Refining a minibinder against a KOW domain-containing protein

The starting design is a helical minibinder of 74 residues that rests its first and third helices against a KOW domain-containing protein from Syntrophotalea carbinolica. All structures and binding effects described here are computed predictions, and none is an experimental finding.

The target sequence, which may be a single domain of the protein, is: MISPTKEDHDKFYSGKADDRIQFVINDGVRIIRGPNAGKVGAVISLQAVNPETTYLVELGDGSGDIDVPQSNLELIAPPE

The starting binder is: MSFREIVQEITDILEKVLEEFVLSEESEEELYELLLKYFKEMVKRNGINQPSSTLEKIVKLIVKIYVTFYRQNQ

Much of the interface gathers around the target's Tyr13, which is met by binder residues Val7 and Thr11 from helix 1 and Ile62, Ile65 and Tyr66 from helix 3. The binder's Ile58 covers the target's Ile25 and Ile44, while its Lys57 pairs with the target's Glu58 and Asp65. Each round makes one or more substitutions in the binder and is compared with the best design so far.

What happens with Phe69Leu, which replaces a helix 3 ring lying against the target's Thr5, Lys6 and His9? The substitution is expected to enhance affinity, and it is kept. Leucine still touches Lys6 and His9 of the target but no longer reaches Thr5. The smaller hydrophobic side chain may fit more comfortably, though the contacts alone do not explain the gain.

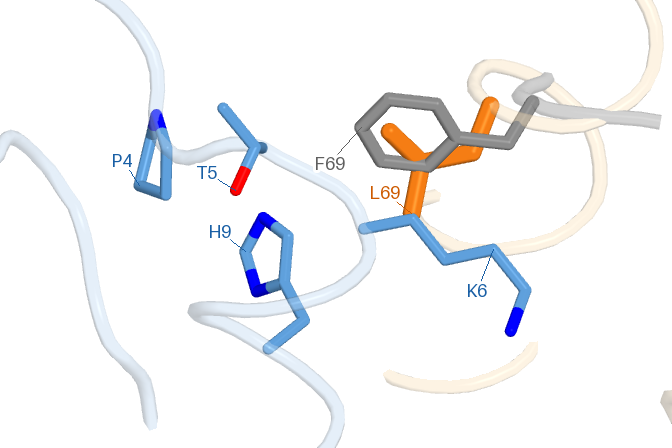
Phe69Leu is shown with the old side chain in gray, the new one in orange, and target residues Pro4, Thr5, Lys6 and His9 in blue. Throughout, dashed lines are the polar contacts of just the one model drawn; the text counts only contacts that most of the models share.

On helix 1, Phe3 leans on the target's Asn26, so what does Phe3Asp do? This variant is predicted to bind far more weakly, and Phe3 stays. No reliable placement on the target emerges, so there are no new contacts to describe. A likely cause is that a broad nonpolar surface gives way to a small charged group that is costly to remove from water.

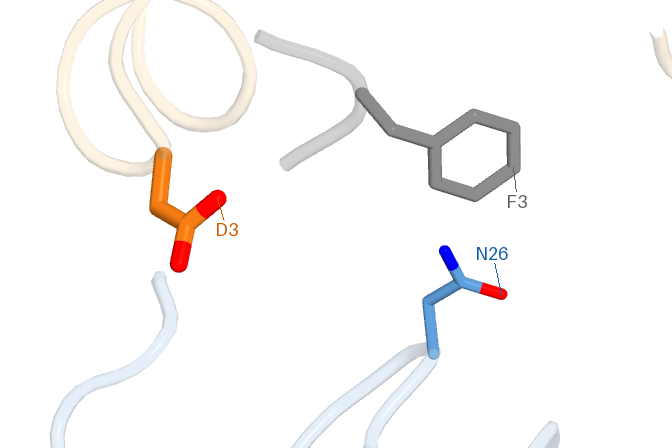
Phe3Asp is overlaid on the earlier design's pose beside target residue Asn26.

How do Arg4Ile, Val7Leu, Thr54Lys and Lys57Trp fare together? On helix 1, Arg4 hydrogen-bonds to the target's Ile25 backbone and forms a salt bridge with its Asp27, while Val7 touches the target's Tyr13 and Ile25. On helix 3, Thr54 hydrogen-bonds to the target's Glu58, and Lys57 lies over the target's Ile44 and pairs with its Glu58 and Asp65. The set comes out far behind in the prediction and is dropped. Its binding arrangement is too uncertain to read. Losing the salt bridges is a plausible cause, but no single substitution can be blamed.

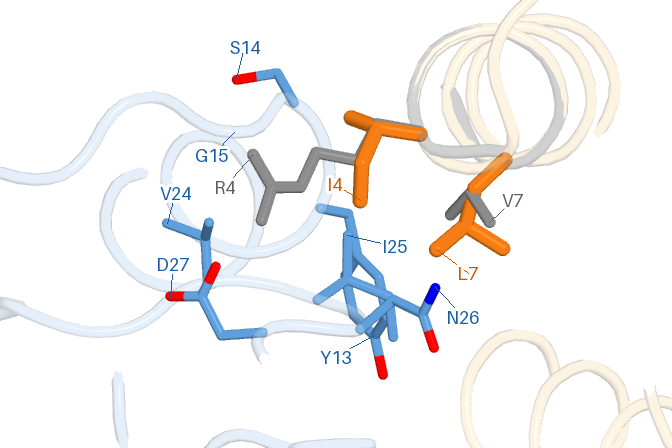
Arg4Ile and Val7Leu are overlaid on the earlier design's pose near target residues including Tyr13, Ile25 and Asp27.

What about Thr11Ile, at a helix 1 position that touches the target's Tyr13? It is predicted to stabilize the complex and joins Leu69 in the best design so far. Isoleucine meets the same tyrosine, and probably suits the ring because it keeps threonine's branched shape while replacing the hydroxyl with hydrocarbon. The neighbors shift too. The binder's Arg4 gains contact with the target's Gly15 but loses its backbone hydrogen bond, and the binder's Val7 and Gln8 ease away from the target's Ile25 and Ser14, respectively.

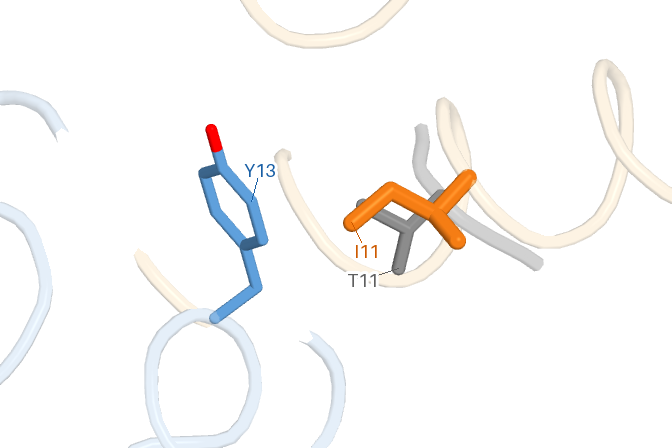
Thr11Ile is shown next to target residue Tyr13.

What follows from Asn49Ile, in a binder loop where the asparagine makes no lasting target contact? Predicted affinity is essentially unchanged, and Asn49 stays. Isoleucine does not engage the target either, so its hydrophobic surface presumably has nothing to contribute.

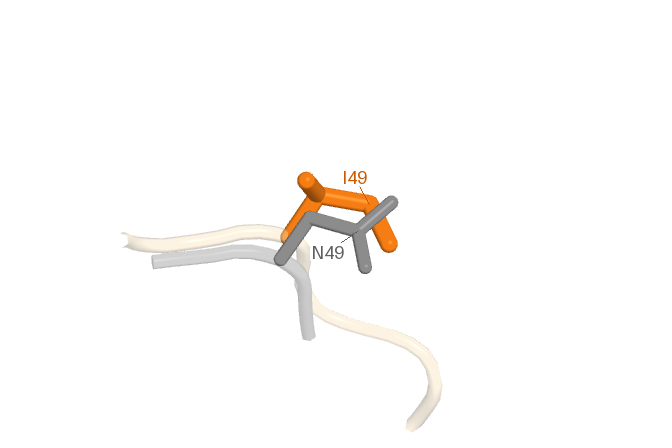
Asn49Ile is shown with no target residue near enough to draw.

On helix 3, Ile62 rests against the target's Tyr13, so how does Ile62Leu compare? It is expected to reduce affinity and is set aside. Leucine still touches the tyrosine, leaving no lost contact to explain the result. The two side chains have the same atoms but branch at different carbons, which suggests that exact shape matters here.

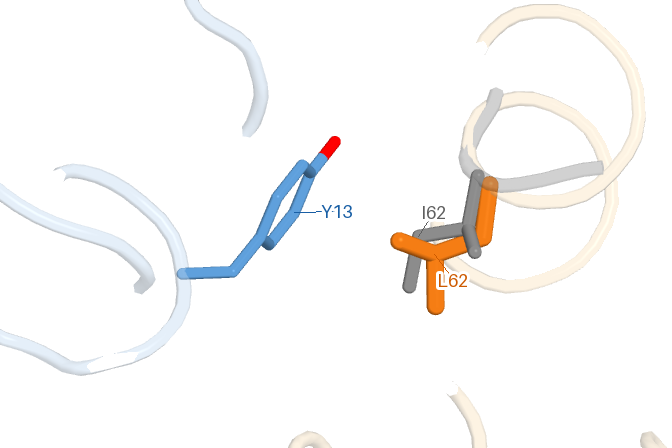
Ile62Leu appears beside target residue Tyr13.

What is the combined effect of Gln8Arg, Glu15Leu, Leu61Val and Tyr70His? On helix 1, Gln8 grazes the target's Tyr13 and Ser14, and Glu15 forms a salt bridge with the target's Lys6 while lying near its like-charged Asp10. On helix 3, Leu61 and Tyr70 meet the target's Ile44 and Lys6, respectively. The combination is predicted to destabilize the complex greatly and is discarded. Arg8 only brushes the target's Asp10 and Ser14, Val61 only brushes its Tyr13 and Ser45, and Leu15 and His70 make no steady contact. Releasing the target's Lys6 from two sides while loosening the hold on its Ile44 could explain this, although the effects cannot be separated.

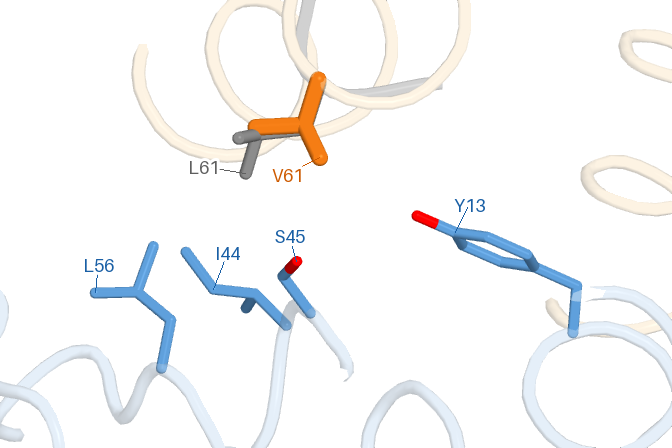
Leu61Val is shown among target residues Tyr13, Ile44, Ser45 and Leu56.

Where does a round with Ser2Asn, Arg4Tyr, Leu61His and Ile65Thr lead? Ser2, in the binder's opening loop, grazes the target's Glu80, and Arg4 now lies against the target's Ser14, Gly15 and Pro79. On helix 3, Leu61 touches the target's Ile44 and Ile65 its His9. The variant is predicted to bind more tightly, and all four substitutions are carried forward.

Tyr4 spreads over the target's Ser14, Gly15, Val24 and Ile25, His61 settles against its Ser45 and Leu56, and Thr65 stays on its His9. Asn2 has no steady partner. Elsewhere, the binder's Phe3 reaches the target's Ile25, and packing against the target's Glu58 passes from the binder's Thr54 to its Lys57. The two new rings may suit these partly polar, partly hydrophobic patches, but the credit belongs to the group.

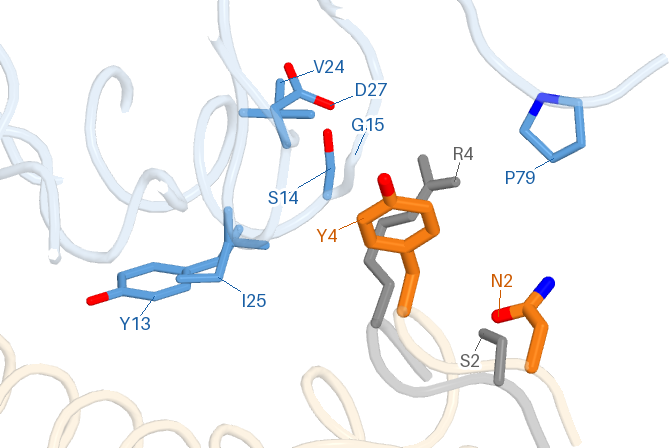
Arg4Tyr and Ser2Asn are shown with target residues including Ser14, Gly15, Val24, Ile25 and Pro79.

How does the design respond to Val22Asn, at a loop position with no regular target contact? The prediction stays level, so Val22 is retained. Asparagine also finds no partner on the target, which is probably why the change in polarity makes little difference.

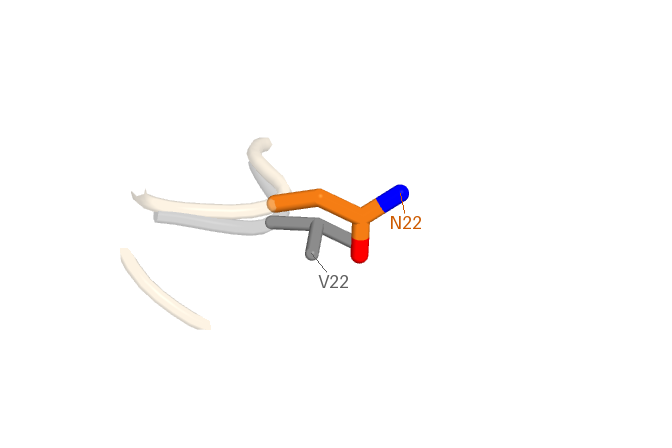
Val22Asn is shown with no target residue within drawing range.

What does Asn49Ile do in the present design, where the loop asparagine still has no steady target contact? Again the expected affinity hardly moves, and the substitution is not kept. Isoleucine remains unengaged, so the intervening changes do not seem to have brought this position into play.

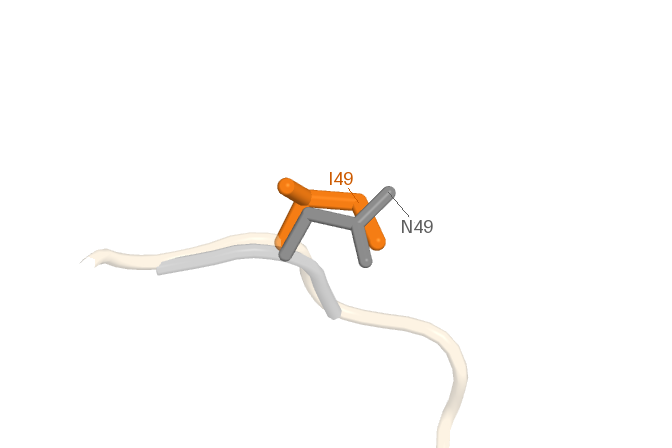
Asn49Ile is shown in the updated binder, with no target residue close enough to include.

With Tyr4 covering the target's Ser14, Gly15, Val24 and Ile25, what comes of Tyr4Leu? The two designs come out about even in the prediction, and Tyr4 stays. Leucine touches the target's Gly15 and Pro79. The binder's Gln8 now meets the target's Ser14 and hydrogen-bonds to its Tyr13 backbone, and the binder's Asn2 reaches the target's Glu80, while the packing recently gained by Phe3 and Lys57 disappears. These shifts may cancel, and they suggest that position 4 does not strictly need a ring.

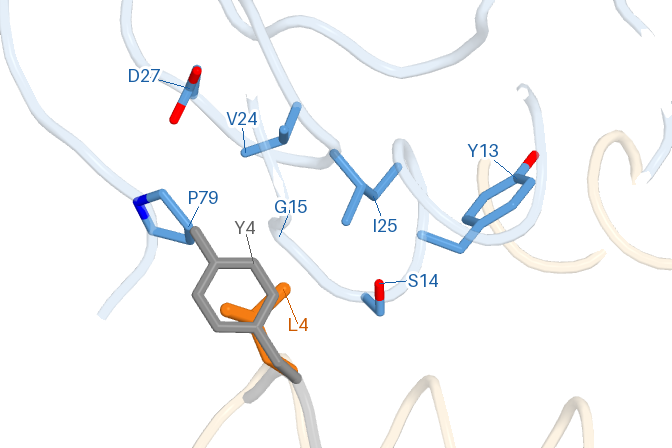
Tyr4Leu appears near target residues including Ser14, Gly15, Val24, Ile25 and Pro79.

What is the result of Ile10Val, at a helix 1 position without lasting target contact? It is predicted to bind about as tightly, and Ile10 remains. Valine makes no steady contact either, and the binder apparently tolerates the loss of one carbon here.

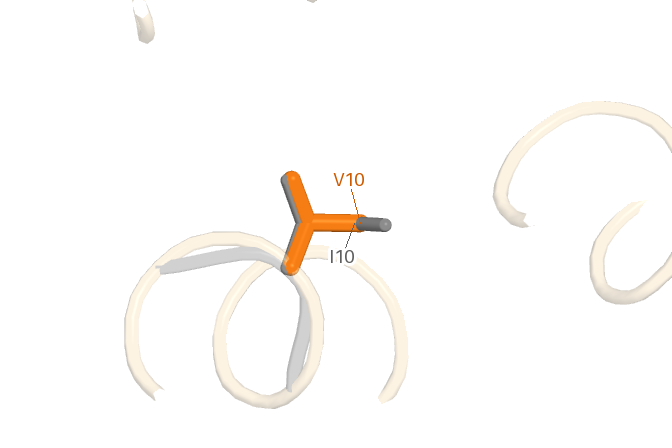
Ile10Val is shown with no target residue near enough to appear.

On helix 3, Ile58 covers the target's Ile25 and Ile44, so what happens with Ile58Asp? The predicted stability of the complex is about the same, and Ile58 is kept. Aspartate still touches the target's Ile25, leaves its Ile44 and hydrogen-bonds to its Asn26. The binder's Ser53 also gains a hydrogen bond to the target's Glu58, and the binder's Phe3 and Tyr4 reach the target's Pro79. These additions may offset the cost of putting a charge beside hydrophobic residues.

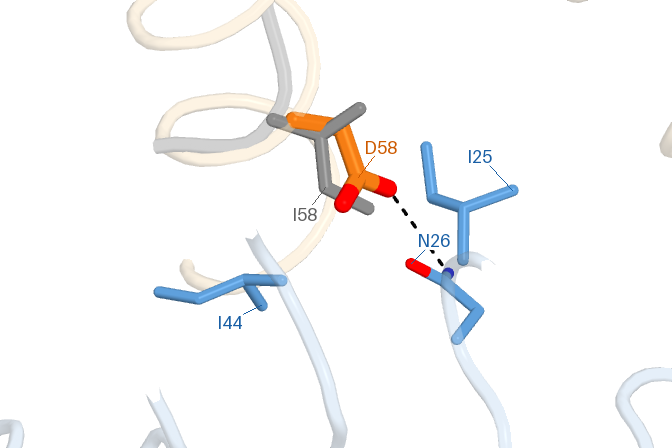
Ile58Asp is shown with target residues Ile25, Asn26 and Ile44.

How do Tyr4Arg, Gln50Leu, His61Ala and Thr65Ile work as a set? Beforehand, Tyr4 spans the target's Ser14, Gly15, Val24 and Ile25, the loop residue Gln50 hydrogen-bonds to its Asn26, His61 meets its Ser45 and Leu56, and Thr65 touches its His9. The variant comes out behind in the prediction and is not adopted.

Arg4 recovers its original bonds to the target's Ile25 and Asp27, and Ile65 touches the target's His9 and Tyr13. However, Leu50 only grazes the target's Asn26, and Ala61 scarcely reaches its Tyr13 and Ser45. Among other shifts, the binder's Leu69 leaves the target's His9. The lost hydrogen bond at position 50 and the lost bulk at 61 may outweigh the gains, but neither is tested alone.

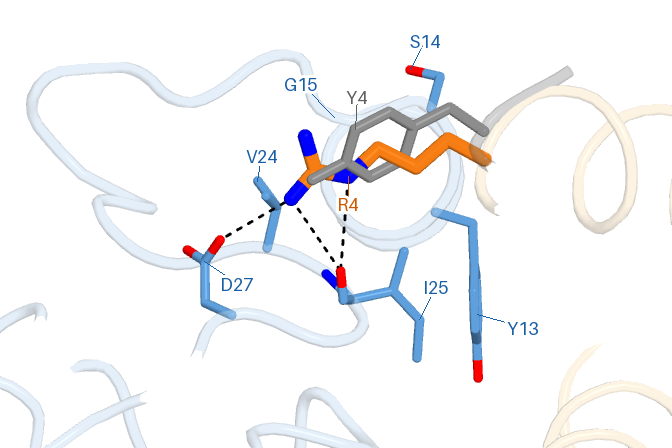
Tyr4Arg is shown near target residues including Ser14, Gly15, Ile25 and Asp27.

What about Lys57His, given that the lysine lies on the target's Ile44 and forms salt bridges with its Glu58 and Asp65? No clear change in affinity is expected, and Lys57 stays. Histidine touches the same three residues and hydrogen-bonds to both acids, while the binder's Ser53 adds a bond to the target's Glu58. Hydrogen bonds seem able to stand in for the salt bridges.

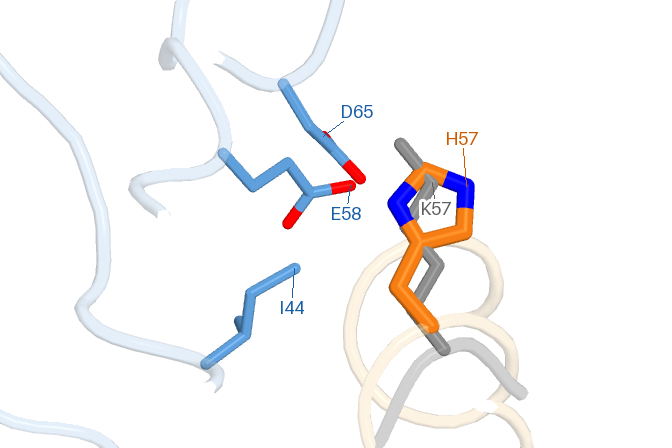
Lys57His appears with target residues Ile44, Glu58 and Asp65.

On helix 3, Ser53 lightly touches the target's Glu58, so how does Ser53Asn fare? The prediction is much the same, and serine is retained. Asparagine makes equally faint contact, as might be expected of a swap between small polar residues at the rim of an interface.

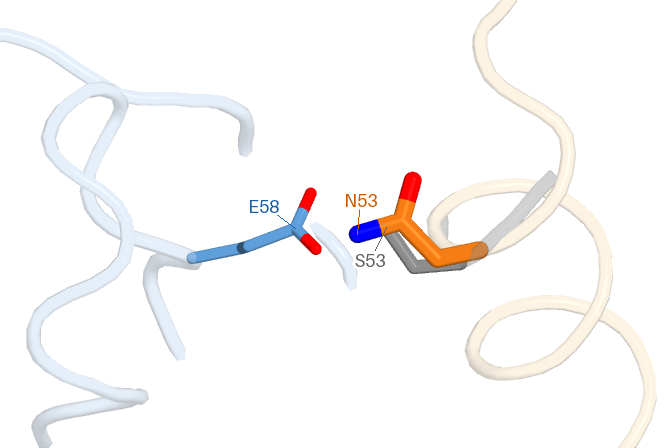
Ser53Asn is shown beside target residue Glu58.

What does Ile62Pro do where the isoleucine meets the target's Tyr13? It is expected to reduce affinity sharply, so Ile62 stays. Proline still touches the tyrosine, but the binder's Ile58 loses the target's Ile44, and the binder's Tyr4 and Tyr66 rearrange their contacts, each gaining a hydrogen bond to the target backbone. Proline lacks the backbone amide hydrogen that a helix relies on, so it probably distorts helix 3, besides removing the shape that even leucine does not appear to match.

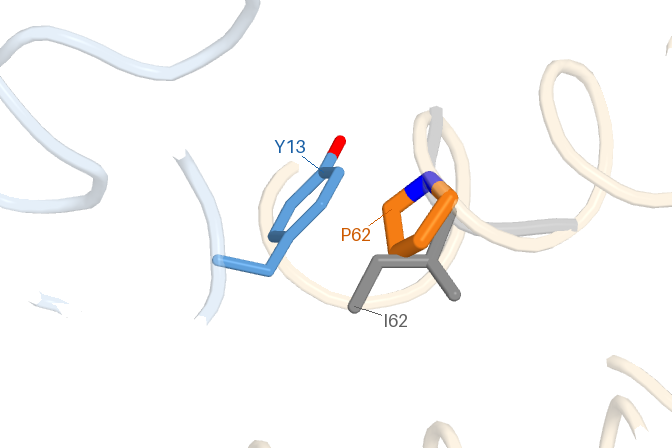
Ile62Pro is shown next to target residue Tyr13.

The best design overall carries Ser2Asn, Arg4Tyr, Thr11Ile, Leu61His, Ile65Thr and Phe69Leu. It comes out far ahead of the starting design in the prediction, and its interface is modelled with confidence.

Its sequence is: MNFYEIVQEIIDILEKVLEEFVLSEESEEELYELLLKYFKEMVKRNGINQPSSTLEKIVKHIVKTYVTLYRQNQ

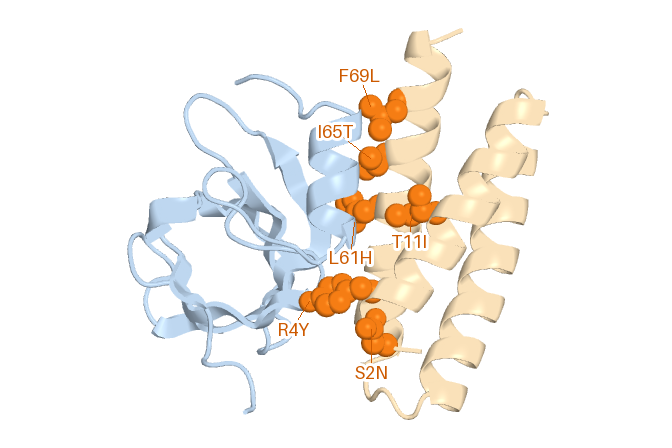
The whole final complex is shown with the target in pale blue, the binder in pale orange, and the side chains that differ from the start as orange spheres.

The predictions favor a binder that surrounds the target's Tyr13 with hydrophobic side chains, here Val7, Ile11, Ile62 and Tyr66, with isoleucine preferred over threonine at 11 and over leucine at 62. Along the same target helix, they favor leucine over phenylalanine at binder position 69, in a design where Glu15 and Tyr70 hold the target's Lys6 and Tyr66 hydrogen-bonds to its Asp10. Around the target's Ile25 and Asn26, they favor keeping the binder's Phe3, and possibly the hydrogen bond from its Gln50. The binder's Tyr4, His61 and Thr65 are supported only as part of a group, and leucine serves about as well at 4.

Facing the target's Glu58 and Asp65, binder position 57 appears to want a hydrogen-bond donor such as lysine or histidine, while position 58 accepts either isoleucine or an aspartate with a polar partner. Changes away from the interface bring no predicted gain. The predictions argue against aspartate at 3, proline at 62, and combinations that strip away the partners of the target's Lys6 or its acidic residues.